The binder covers an exposed β-strand and the neighbouring helix of TsaB from Chloroflexota, the dimerization subunit of the tRNA (adenosine(37)-N6)-threonylcarbamoyltransferase complex. All structures are computer models, and the effects on binding are predicted from them rather than measured.

Target sequence: MLLAIDTSTRYAGVALVNEDRVVASHAWHATYNHTAELMPAVVNILEHSGLSASELDGVAVALGPGGFSALRVGISAAKGLSLVAKKPIIGVGTLDLEAHPYLHTGVQVCALIEAGREECATVLFGPGGVRTREDRVCTAVELMAEIKGPAIFCGEGVMAWQDHITGAKGADAQIIRPVPAARVWTLAVLGQEKLMAGETDDLASLQPEYLRMPSIGVRKQRGRLLQGRRPIPKPARRPAR

Starting 72-residue minibinder: MRVVRRYVFQVGDIDVIIDIFDNGQADINMEASDGSFSVVSIAGIDPDNDDDMARLARVARQDIDLFQKNRQ

Backbone model:
Amino acid sequence: MLLAIDTSTRYAGVALVNEDRVVASHAWHATYNHTAELMPAVVNILEHSGLSASELDGVAVALGPGGFSALRVGISAAKGLSLVAKKPIIGVGTLDLEAHPYLHTGVQVCALIEAGREECATVLFGPGGVRTREDRVCTAVELMAEIKGPAIFCGEGVMAWQDHITGAKGADAQIIRPVPAARVWTLAVLGQEKLMAGETDDLASLQPEYLRMPSIGVRKQRGRLLQGRRPIPKPARRPAR
Amino acid sequence: MRVVRRYVFQVGDIDVIIDIFDNGQADINMEASDGSFSVVSIAGIDPDNDDDMARLARVARQDIDLFQKNRQ
Repeated sequence: MLLAIDTSTRYAGVALVNEDRVVASHAWHATYNHTAELMPAVVNILEHSGLSASELDGVAVALGPGGFSALRVGISAAKGLSLVAKKPIIGVGTLDLEAHPYLHTGVQVCALIEAGREECATVLFGPGGVRTREDRVCTAVELMAEIKGPAIFCGEGVMAWQDHITGAKGADAQIIRPVPAARVWTLAVLGQEKLMAGETDDLASLQPEYLRMPSIGVRKQRGRLLQGRRPIPKPARRPAR
Repeated sequence: MRVVRRYVFQVGDIDVIIDIFDNGQADINMEASDGSFSVVSIAGIDPDNDDDMARLARVARQDIDLFQKNRQ
């Protein structure tokens, strides 16, 4: 039995998988505090399945990119559960989770998560389902210039950029809107596969993927001449429901 | 999969739809007037089994309560 935790964005979720089947899931829009919302959801999903945390065989967690504070809540909870249960932890990149359902289609896949400042964190996979470009923060203009030919655009970031993608790519773009539970479902399935294969992570070194430094502690950052600090873009539009 | 049972009701400003599918999955869909939502899914629900339906009812009550608490 594996528990999956995804707090990458305001679309949060938890799921339980037994062998090859997701037996329970909970997805919600975290308009409230992730810290207050996550553990009650975990407790409820375990109770729905008649399980205690000590009966888990592993914990899978989304690593980002995503909301800085939100990711820390999910990863800290997953580490705590893994430590108490003395069972493996498995991390999976959030953009990989967004792309995974479409990697078999024979079409290149671009997954997007909003990164603020009118930018998205993005990843590219070729028609063969192999990563062709690593996770990177970019603008819509930069991304459209990078992608040639037919492509699937997926992930929460499509909500903010769908008009730009359609305008730039026309019939070459297939835009897939996210489904609330899809990312945590994918994490549960992939996490279970990795657990069964013995592909687990070191709990002490597991950390979120931060493609951009948080802007907290600005005084220290300014005093250290952080020349790589990116401008803060205007927030993208909210995801459609 | 196909919906074989559907329950629709409200709790305060929360619209609740409970769907039971022919594969034994049950979904509890909750949406409030402020645009917040929650979806809980559980497996192993036979709509003709009283114990399964009691479990579903308990799950629904617990997760509707959680959804209400989280909106404070």

Binder strand 4 pairs with the target strand, backbone to backbone, from Val23 to His29, while the binder helix lies along target residues Glu37 to His48. Each candidate is compared with the parent sequence, the best design up to that point.

The binder bearing Phe37Gln/Ser41His is predicted to fall far short of the parent sequence. Binder Phe37 originally rests against target Tyr11, Trp28, His29 and Pro180, and Ser41 pairs with the backbone of target Ser25. The candidate cannot be placed reliably. Glutamine probably suits the aromatic patch poorly, although His41 may share the blame.

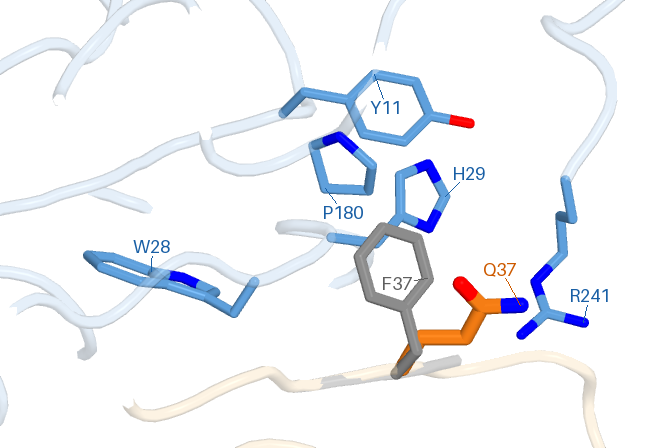
Phe37Gln is overlaid on the parent pose near target Tyr11, Trp28, His29 and Pro180, with the old side chain gray, the new one orange and target residues blue. Dashes in these pictures mark polar contacts in a single prediction; the text counts only contacts that most of the models share.

Predicted affinity for Val39Ala/Ser41Thr shows a steep decline. The original residues pair with target Ala27 and Ser25, but the candidate has no dependable binding mode. Backbone bonds alone do not explain this, though alanine's weaker preference for strands may contribute.

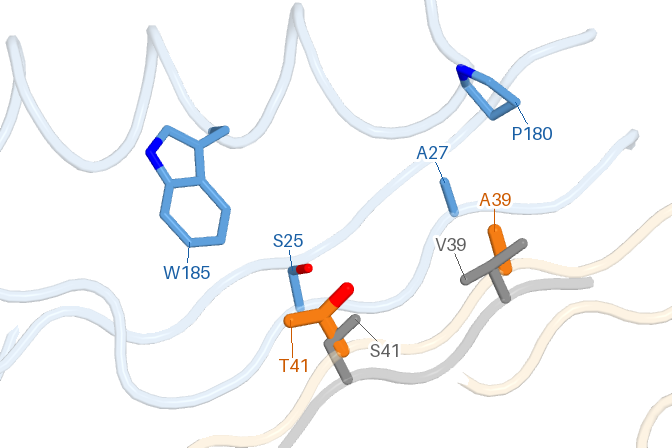
Val39Ala/Ser41Thr is shown with target Ser25, Ala27, Pro180 and Trp185.

Following Phe37Ala/Asp63Arg, the binder is expected to bind far less tightly, and no credible complex emerges. Alanine removes the ring from the aromatic patch, while arginine replaces an aspartate that hydrogen-bonds to target Asn44 and His48. Either loss could be responsible.

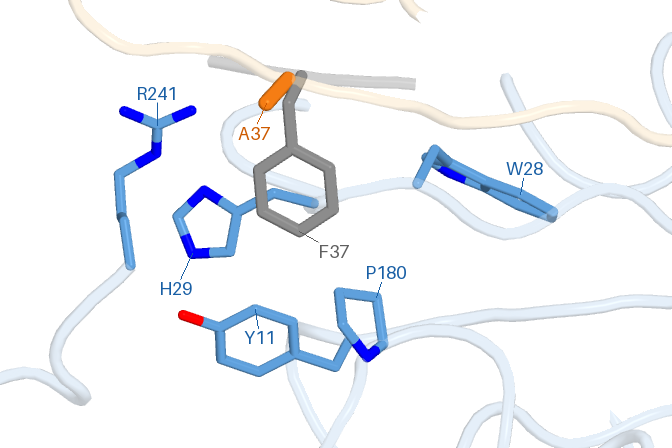
Phe37Ala is overlaid on the parent pose beside target Tyr11, Trp28, His29 and Pro180.

Computed against the parent sequence, Ser36Arg is positive for binding. Serine only grazes Thr31 in a target loop, whereas arginine lies against it, presumably because its longer chain spans the gap. The mutation is carried forward.

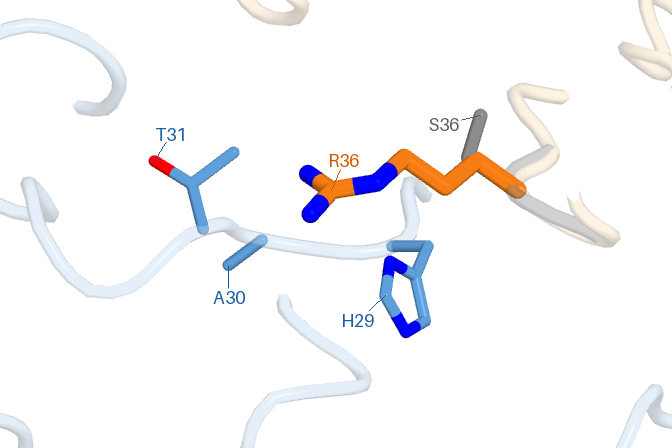
Ser36Arg is shown near target His29, Ala30 and Thr31, with the old binder overlaid on the new pose.

The candidate bearing Ile17Glu/Phe21Leu is predicted to underperform the parent sequence. In binder strand 2, Ile17 brushes target Arg237 and Phe21 rests on target Ala240, both near the C-terminus. Neither replacement keeps a consistent contact. A charge in place of isoleucine might also unsettle the binder's own sheet.

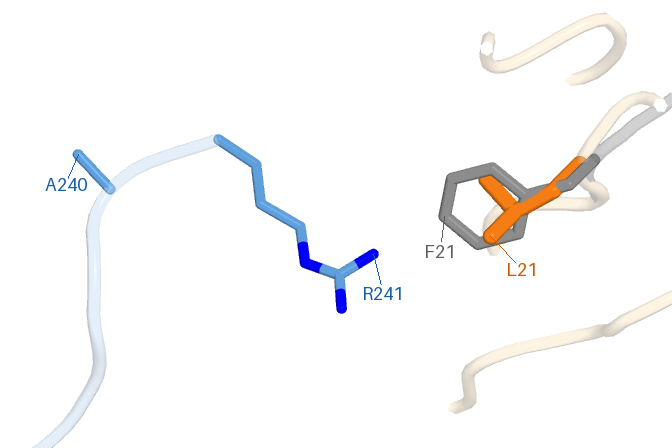
Phe21Leu is shown with target Ala240 and Arg241.

Modelled affinity drops sharply with Val40Arg/Leu66Asn. Binder Val40 sits against target His26, and binder Leu66 against target Pro40, but the candidate finds no convincing position. Charged or polar side chains are probably poor substitutes at these nonpolar contacts, though the two effects cannot be separated.

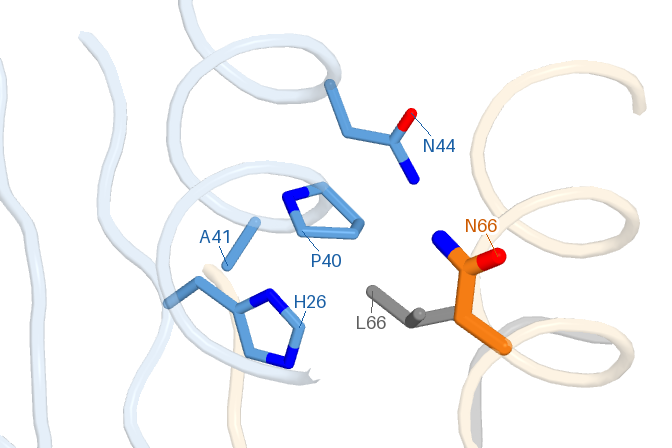
Leu66Asn is overlaid on the parent pose near target His26, Pro40, Ala41 and Asn44.

With Ser41Asn alone, the binder is expected to hold the target much more weakly. The backbone bond to target Ser25 survives, but binder Asp63 loses its hydrogen bond to target Asn44. This suggests that a change in the strand can disturb the seating of the helix.

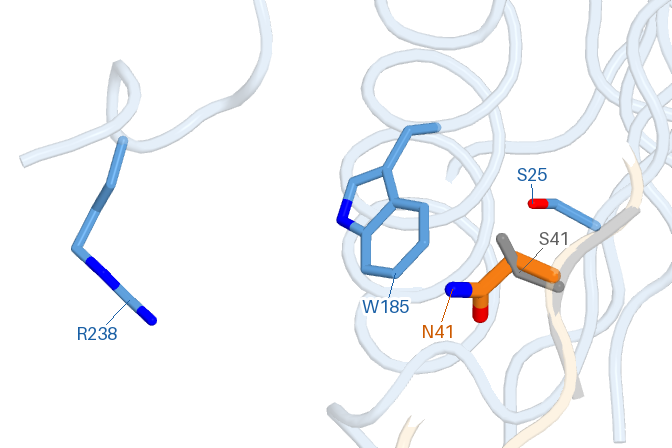
Ser41Asn is shown with target Ser25, Trp185 and Arg238.

The computed outcome of Gln25Arg is flat for binding. In binder strand 3, glutamine skims target Trp185, Arg238 and Arg241, and arginine skims only Trp185. Neither appears to contribute much, and the parent sequence is retained.

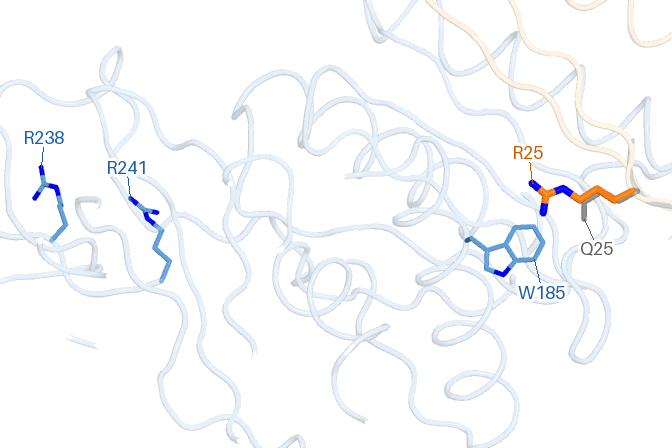
Gln25Arg is shown with target Trp185, Arg238 and Arg241.

The binder bearing Ser41Asn/Asp63Tyr is predicted to outperform the parent sequence. Where aspartate hydrogen-bonds to target Asn44 and His48, tyrosine packs against both and against His26, and hydrogen-bonds to His48 and the backbone of target Ile45. Binder Asn41 keeps the strand pairing. Elsewhere, binder Val39 gains contact with target Ala27, and binder Ile42 loses contact with target His48. Because Ser41Asn alone is unfavorable, the gain most likely comes from tyrosine, whose ring adds packing surface while its hydroxyl preserves polar bonding. Both mutations are carried forward.

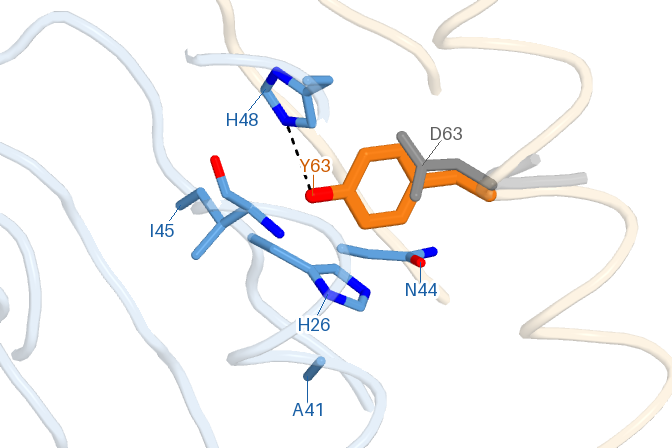
Asp63Tyr is shown among target His26, Asn44, Ile45 and His48.

Predicted affinity for Tyr63Glu shows a large decline. The tyrosine's network with target His26, Asn44, Ile45 and His48 gives way to an uncertain placement. Glutamate can accept hydrogen bonds, but it probably cannot fill this site as the ring does.

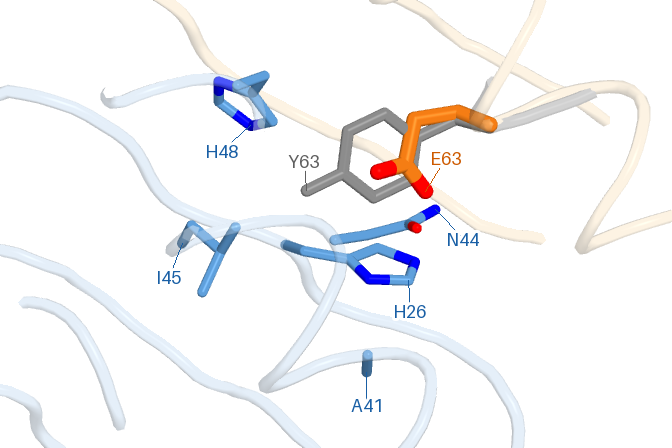
Tyr63Glu is overlaid on the parent pose among target His26, Asn44, Ile45 and His48.

Following Gln25Tyr, the binder is expected to bind more tightly. A glancing contact with target Trp185 becomes packing against both Trp185 and Val22, with a hydrogen bond to the Val22 backbone. A rigid aromatic ring seems to suit this nonpolar surface better than flexible glutamine or arginine. Tyr25 joins the parent sequence.

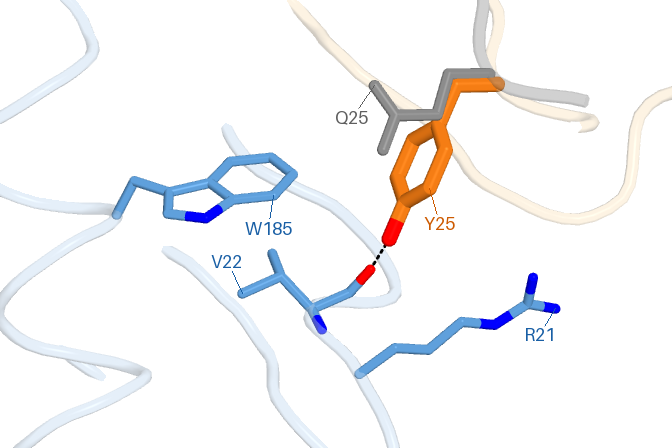
Gln25Tyr is shown with target Arg21, Val22 and Trp185.

Computed against this parent sequence, Val40Ala is strongly negative for binding. Valine contacts target His26, and with alanine the binder no longer docks reliably. The branched side chain probably both covers the histidine and keeps strand 4 extended.

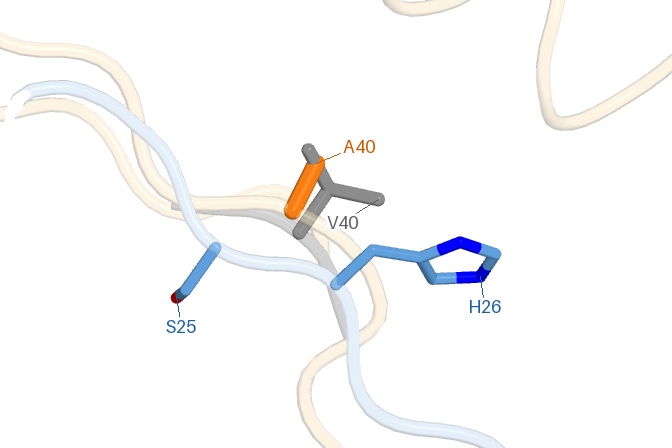
Val40Ala is overlaid on the parent pose beside target Ser25 and His26.

The candidate bearing Asn41Leu/Leu66Phe is predicted to perform far below the parent sequence. Binder Asn41 by now makes an additional hydrogen bond to target Ser25; leucine keeps only the backbone pairing there and leans on target Trp185. Binder Phe66 retains the contact with target Pro40 and adds His26 and Glu37, but binder Tyr63 loses its hydrogen bond to target His48. The added packing apparently fails to repay the lost polar bonds.

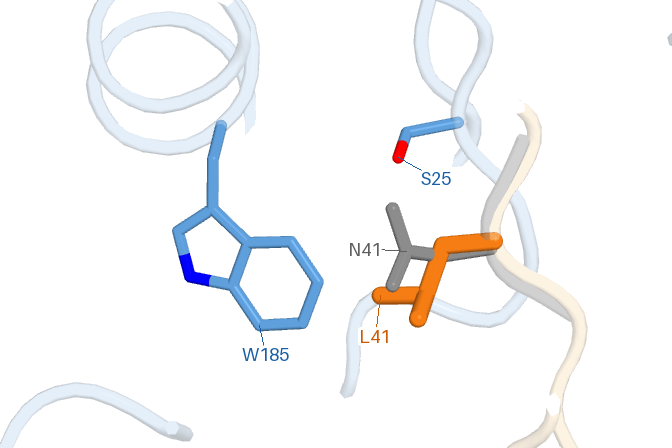
Asn41Leu is shown with target Ser25 and Trp185.

Modelled affinity declines with Asn70Lys. Both side chains, near the end of the binder helix, contact target Glu37, but the binder shifts and its Leu66 leaves target Pro40. Any attraction between lysine and glutamate seems to be outweighed by that displacement.

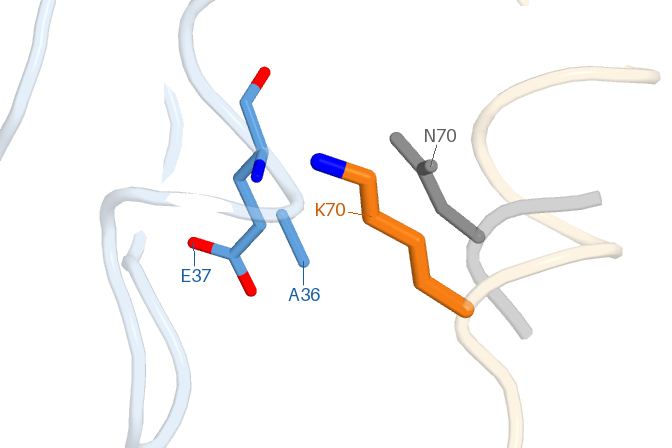
Asn70Lys is shown with target Ala36 and Glu37.

Following Ser38Glu, binding is expected to be much weaker. Glutamate preserves the serine's hydrogen bond to target His26 and also reaches target Trp28, yet binder Leu66 and Asn70 part from target Pro40 and Glu37. The larger, charged side chain may push the end of the helix away.

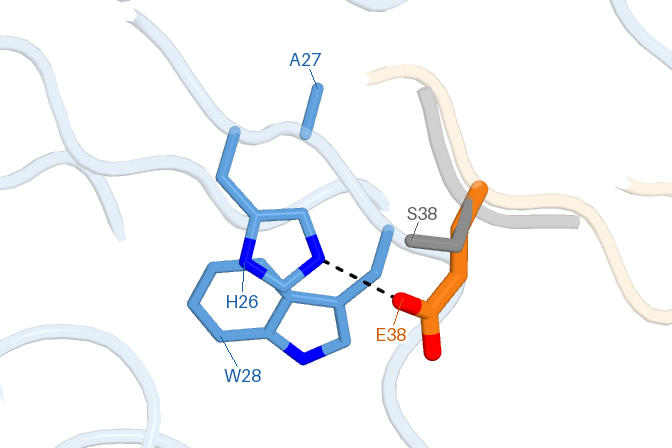
Ser38Glu is shown with target His26, Ala27 and Trp28.

The computed outcome of Ala43Lys/Leu66Tyr is strongly negative for binding. Like alanine, lysine pairs with and rests against target Val23. Tyrosine keeps the leucine's contact with target Pro40 and adds a hydrogen bond to the target Glu37 backbone. Binder Gln62 gains a bond to target Asn44, while binder Asn70 loses its contact with Glu37. These changes do not readily explain so large a setback.

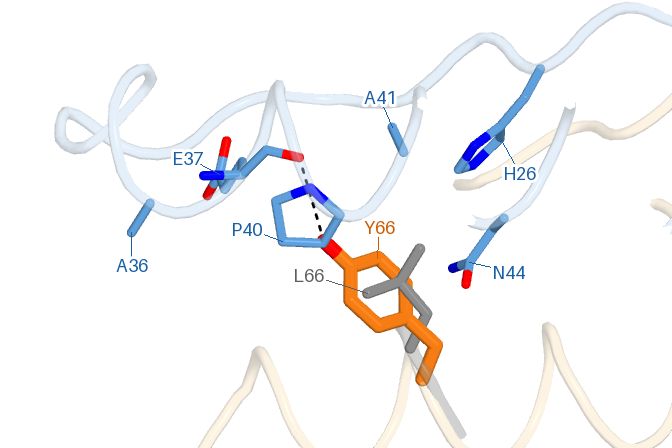
Leu66Tyr is shown with target His26, Glu37, Pro40 and Asn44.

The best design overall carries Gln25Tyr/Ser36Arg/Ser41Asn/Asp63Tyr. Its interface is modelled with confidence, and it is predicted to bind far better than the starting design.

Final sequence: MRVVRRYVFQVGDIDVIIDIFDNGYADINMEASDGRFSVVNIAGIDPDNDDDMARLARVARQYIDLFQKNRQ

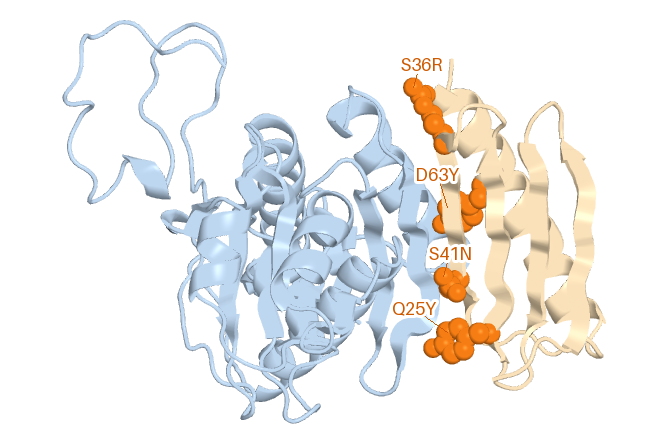
The final complex is shown with the target pale blue, the binder pale orange and the side chains that differ from the start as orange spheres.

The predictions favor a binder whose residues 37, 39, 41 and 43 pair with the target strand, flanked by tyrosines that both pack and hydrogen-bond: Tyr63 between target His26 and the target helix, and Tyr25 at target Val22 and Trp185. Along the binder strand, they favor a long side chain at 36 to reach target Thr31, with a small polar residue at 38 and a branched nonpolar one at 40 beside target His26. Binder Phe37, Val39 and Leu66 appear worth keeping, although the evidence comes only from paired mutations, and Asn41 is supported only alongside Tyr63. The changes to avoid are trimming Val40, placing glutamate at 38 or 63, and adding bulk or charge that unseats the binder helix from target Pro40 and Glu37, even where new contacts appear.